Mutating a nanobody against a DUF1844 protein

The target is a DUF1844 domain-containing protein from the Cyanobacteriota/Melainabacteria group: MRNDSDTNIAVPIAQDRLQGLEQELLAAETKYGLQSGEAGLALMALVEFLQTRPGNEERIKRLNERIDEIYEIYKAACEE

The starting binder is a nanobody: QVQLQESGGGLVQPGGSLRLSCAASGRTDGILAMSWFRQAPGKEREFVATAIVPGDAAFYADSVQGRFTVSRDNAKNTVYLQMNSLKPEDTAVYYCAIRRRTDSGIILIYWGQGTQVTVSS

The site is mostly helical. It offers the target's hydrophobic L41, M44, V47 and I67, aromatic Y71 and Y74, and polar E48, Q51, N64 and D68. Numbering runs sequentially along each chain, without an antibody scheme. All structures and binding effects here are computed, and none is measured in a laboratory. Each round mutates the parent sequence, meaning the best binder so far, and is judged against it.

1. What does P54M, in CDR2, do to the strength of the complex? It is predicted to weaken it. The parent's proline rests against target Y71 and K75, while the mutant has no reliable pose. Proline's rigid ring may hold the loop in a shape that flexible methionine cannot maintain.

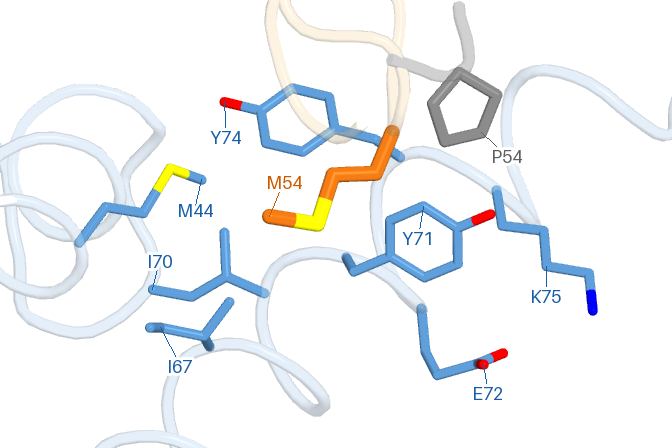
P54M overlaid on the parent's pose near target Y71 and K75, with the old side chain gray, the new one orange and target residues blue. Throughout, dashed lines are the polar contacts of just the one model drawn; a bond that most other predictions lack is treated as absent in the text.

2. How does I107E, in CDR3, alter the interaction with the target? The predicted interaction is greatly diminished. Isoleucine lies against target M44, V47 and E48, and its backbone hydrogen-bonds to Q51. The mutant cannot be placed with confidence, plausibly because it puts a negative charge on a greasy patch beside another glutamate.

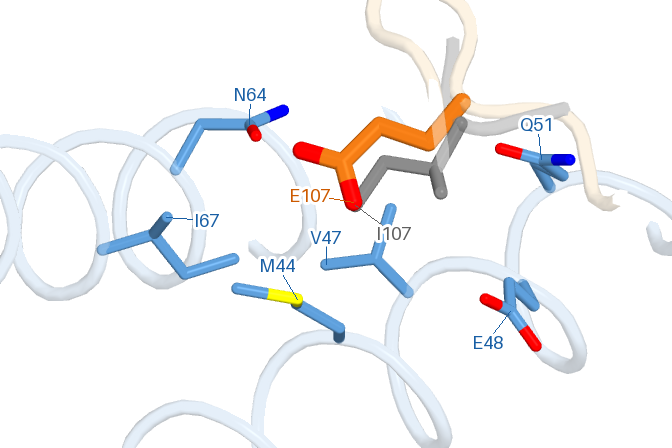
I107E overlaid on the parent's pose, with target M44, V47, E48 and Q51.

3. How does predicted affinity change with L32V in CDR1, V53W in CDR2, and L108W and I109T in CDR3? It rises, and this variant becomes the parent sequence. V32 keeps leucine's contact with target M44 but loses Y71. W53 only grazes Y71, as valine did, and W108 newly brushes E48. Where I109 had no lasting contact, T109 hydrogen-bonds to E48 through both backbone and side chain. Elsewhere, binder R99 loses its packing and salt bridge with E48, while binder R101 gains contact with target I67 and the backbone of N64. Threonine's bonds are an appealing explanation, but this round cannot separate the mutations.

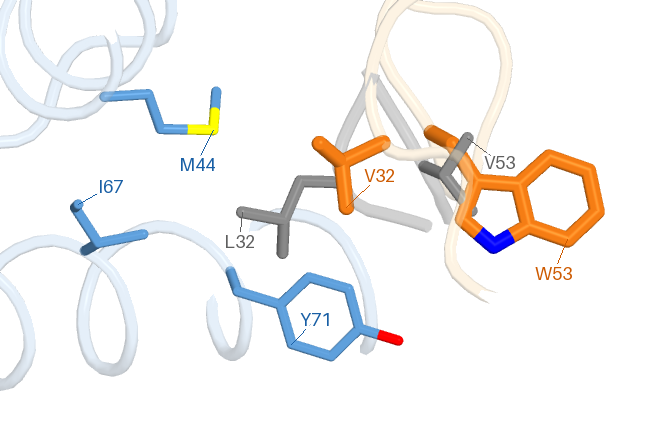
L32V and V53W, with target M44, I67 and Y71.

4. Would swapping the parent sequence for its I107R variant improve our hit? No, it is predicted to be a major setback. Isoleucine's fit against target M44, V47 and E48 gives way to an uncertain pose. Arginine could in principle pair with E48, yet both charges fare badly here, suggesting that the pocket prefers a nonpolar occupant.

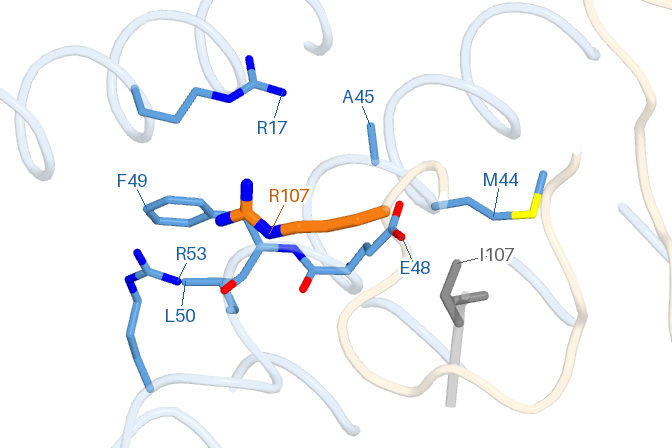
I107R overlaid on the parent's pose, with target M44, A45, E48 and F49.

5. Would I52D and F59Y, both in CDR2, tighten or loosen the grip on the target? They are expected to loosen it sharply. In the parent, I52 touches target L41, and F59 covers G37, E38 and Y74. No dependable pose emerges for the mutant. Aspartate against leucine seems more disruptive than an added hydroxyl, though neither mutation is tested alone.

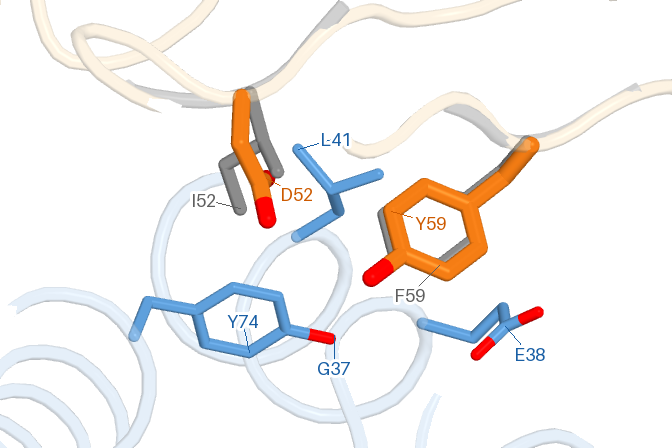
F59Y and I52D overlaid on the parent's pose, with target G37, E38, L41 and Y74.

6. Do G55D in CDR2 and S104Q in CDR3 raise binding? They don't; they lower it in the model. Glycine's faint contact with target C78 disappears with aspartate, while glutamine, like serine, only skims N64. Such marginal contacts explain little, although losing glycine could strain the loop.

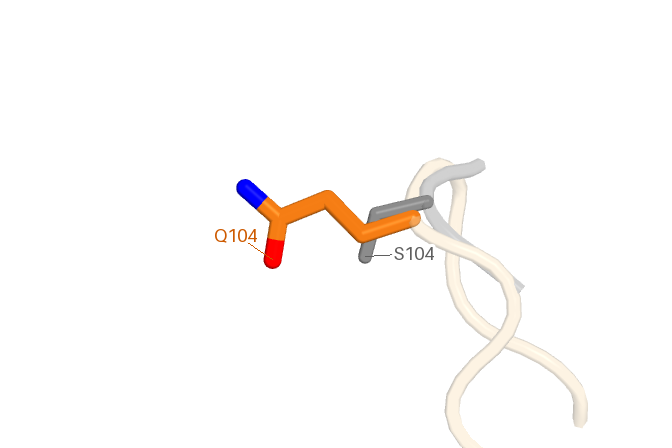
S104Q, with no target residue close enough to be drawn.

7. What does G105Y, in CDR3, do to the strength of the complex? The modelled complex weakens. Glycine's backbone hydrogen bond to target N64 is replaced by tyrosine leaning on that residue. Glycine probably allows a close approach or backbone shape that is worth more than the ring's packing.

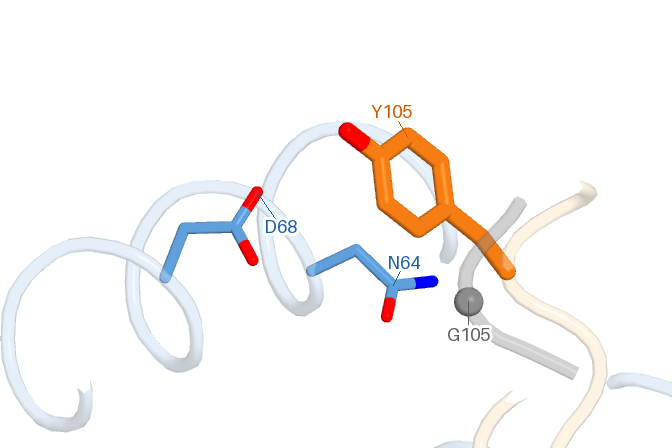
G105Y, with target N64 and D68.

8. How do I106K and I107F, in CDR3, alter the interaction? The computed interaction is enhanced, and both mutations enter the parent sequence. K106 settles against target Q51, which isoleucine was only brushing. F107 retains M44, V47 and the backbone bond to Q51, and trades E48 for I67. Binder R101 gives up I67, and binder R99 regains its salt bridge with E48. The aromatic ring may fill the hydrophobic pocket better, but the gain belongs to the pair.

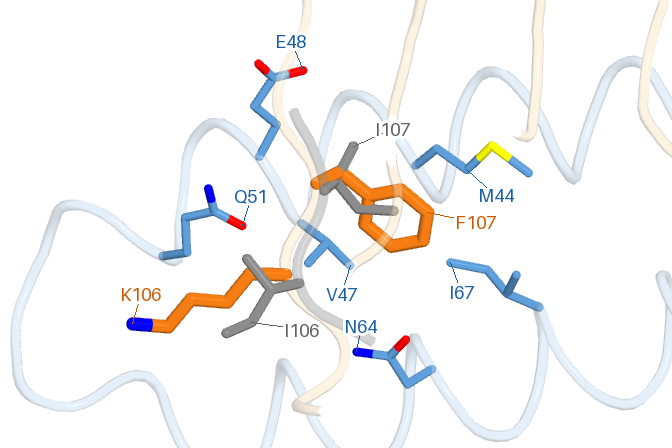
I107F and I106K, with target M44, V47, Q51 and I67.

9. What happens to predicted affinity with F59P in CDR2 and G105E, W108A and Y110P in CDR3? It falls steeply, and the pose becomes unreliable. The mutations remove the ring lying on target G37, E38 and Y74, the glycine bonded to N64, and a tryptophan skimming E48 and Q51. Y110 has no steady contact to lose, but proline there or at 59 could distort the backbone. No single cause can be picked out.

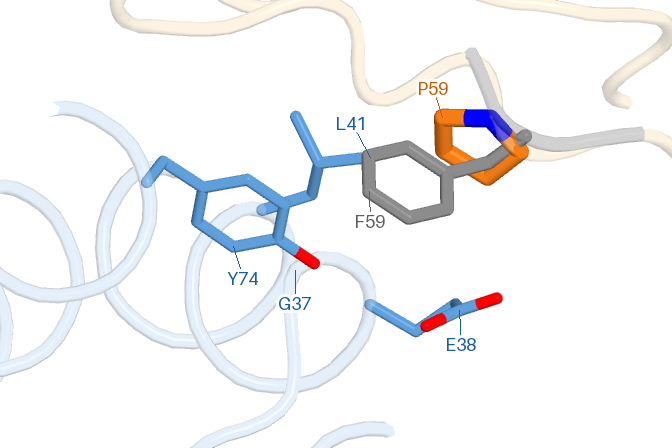
F59P overlaid on the parent's pose, with target G37, E38, L41 and Y74.

10. Would the I52M variant, changed in CDR2, improve our hit? No, the model shows a large setback. Methionine still meets target L41, and binder W53 gains a backbone hydrogen bond to Y71, but binder R101 loses a hydrogen bond to N64. These changes hardly account for so large a drop. Isoleucine's branched shape may matter as well as its hydrophobicity.

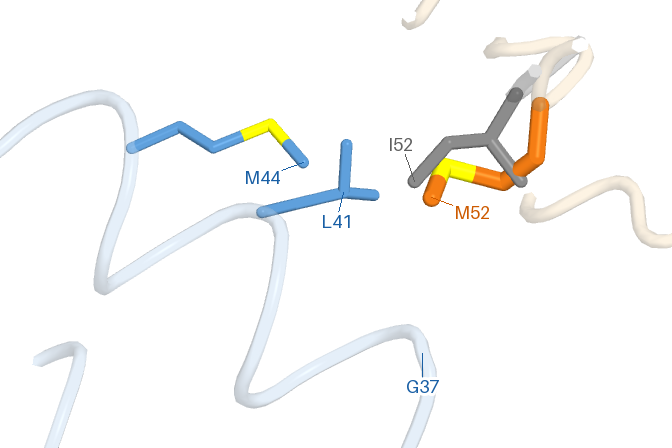
I52M, with target G37, L41 and M44.

11. Would T109V, in CDR3, tighten or loosen the grip? It is predicted to loosen it considerably. Valine merely rests on target E48, without threonine's backbone and side-chain hydrogen bonds. The pose shifts, and binder P54 and R99 gain packing on target C78 and E48, respectively. Since valine is about the size of threonine, the missing hydroxyl is the likely cause.

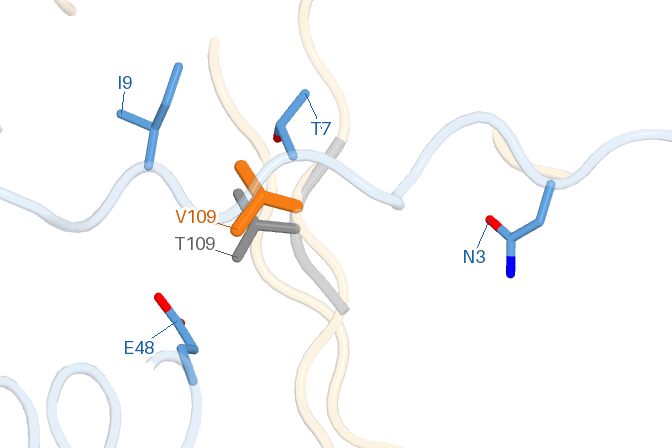
T109V, with target N3, T7, I9 and E48.

12. Does D103S, in CDR3, raise binding? By prediction it does, and the parent sequence takes on the serine. Neither residue holds a steady contact with the target. Elsewhere, binder W53 now nestles against target M44 and I70, while binder P54 leaves Y71. The effect seems indirect, perhaps from reshaping the loop or removing a negative charge that faces an acidic target.

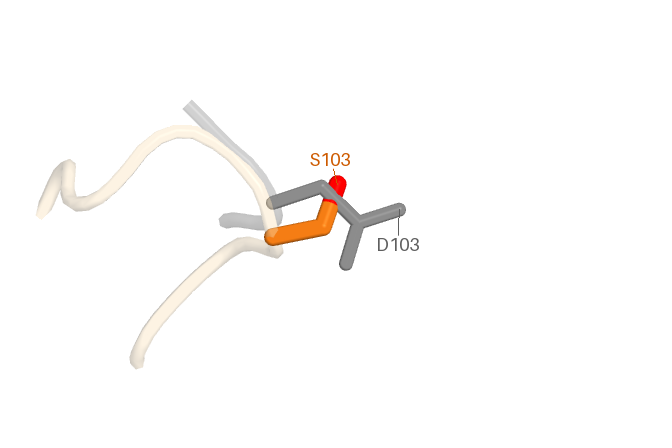
D103S, with no target residue near enough to be shown.

13. What do I52V in CDR2 and R101P, F107M and T109I in CDR3 do to the strength of the complex? They are predicted to weaken it severely, leaving no trustworthy pose. In the parent, I52 meets target L41, R101 hydrogen-bonds to N64 and forms a salt bridge with D68, F107 fills the pocket by M44, and T109 bonds to E48. Losing the hydroxyl at 109 echoes round 11, but any of these mutations could contribute.

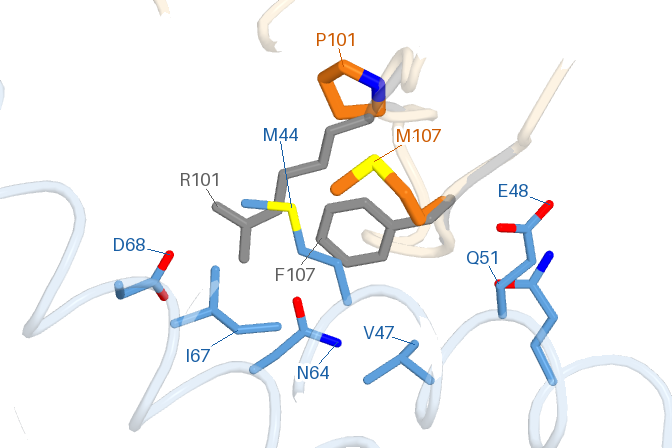
F107M and R101P overlaid on the parent's pose, with target M44, V47, N64, I67 and D68.

14. How does F107R, in CDR3, alter the interaction? The modelled interaction is much diminished. Phenylalanine sits among target M44, V47 and I67, whereas the arginine variant finds no convincing placement. As in rounds 2 and 4, burying a charge here is probably too costly.

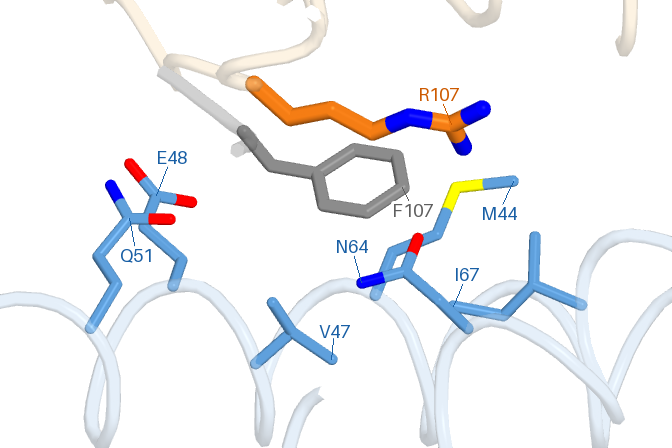
F107R overlaid on the parent's pose, with target M44, V47, E48 and I67.

15. How does predicted affinity respond to R101G and K106I, in CDR3? It falls a long way, and the pose is uncertain. Glycine cannot reproduce arginine's bonds to target N64 and D68, and the lysine lying on Q51 is gone too. Earlier parents tolerate I106, so suspicion falls mainly on R101G.

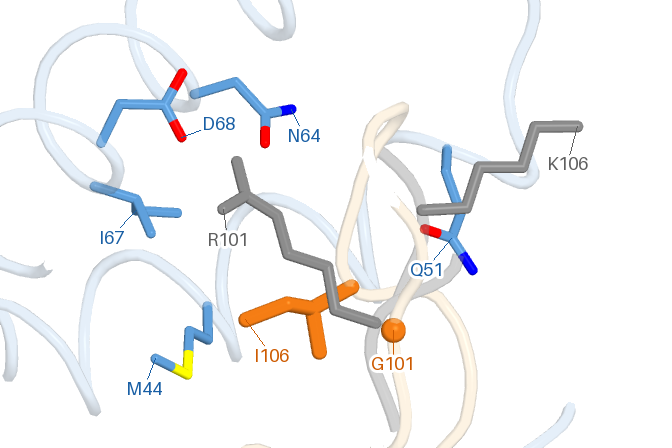
K106I and R101G overlaid on the parent's pose, with target Q51, N64 and D68.

16. Would a variant with R101K, K106I, F107I and W108L, all in CDR3, improve our hit? No, the prediction is a severe setback with no settled pose. The last three mutations restore starting residues, removing the lysine on target Q51, the ring on I67 and the tryptophan near E48. Lysine at 101 keeps the charge but may not span N64 and D68 as arginine's broad head does. The reversions could equally explain the loss.

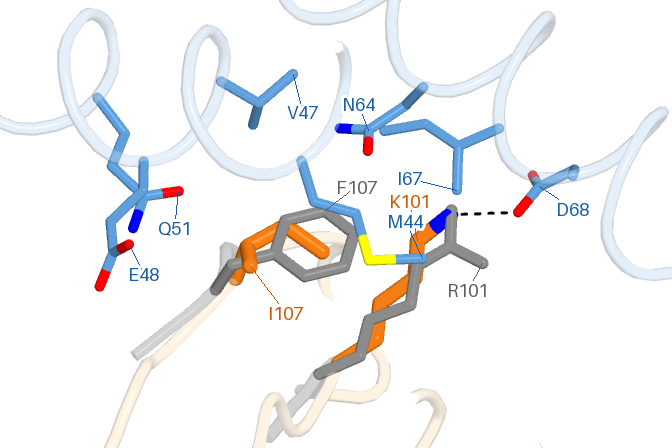
F107I and R101K, with target M44, V47, N64, I67 and D68.

The best design comes from round 12 and carries L32V, V53W, D103S, I106K, I107F, L108W and I109T. It is predicted to bind far better than the start, with a confidently modelled interface.

Its sequence is: QVQLQESGGGLVQPGGSLRLSCAASGRTDGIVAMSWFRQAPGKEREFVATAIWPGDAAFYADSVQGRFTVSRDNAKNTVYLQMNSLKPEDTAVYYCAIRRRTSSGKFWTYWGQGTQVTVSS

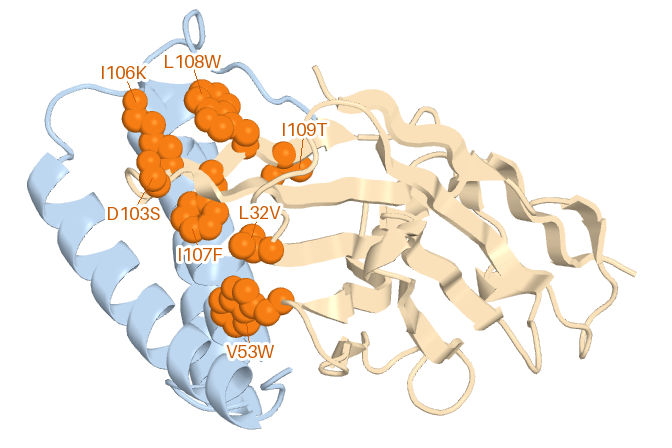
The final complex, with the target pale blue, the binder pale orange and side chains that differ from the start as orange spheres.

The predictions favor a hydrophobic center with well-placed polar partners around it. Binder position 107 needs a nonpolar side chain for target M44, V47 and I67, with phenylalanine in the best design. I52 suits target L41, while binder W53 and F59 cover the surface around Y71 and Y74. At the edge, the models favor the hydroxyl of T109 for target E48, which also pairs with binder R99, and a glycine at 105 for N64. Binder R101 appears worth keeping for N64 and D68, though it is never mutated alone. They also prefer proline to methionine at 54, and serine to aspartate at 103. The changes to avoid are a charge at 107, methionine at 52, bulk at 105 and a purely hydrophobic residue at 109.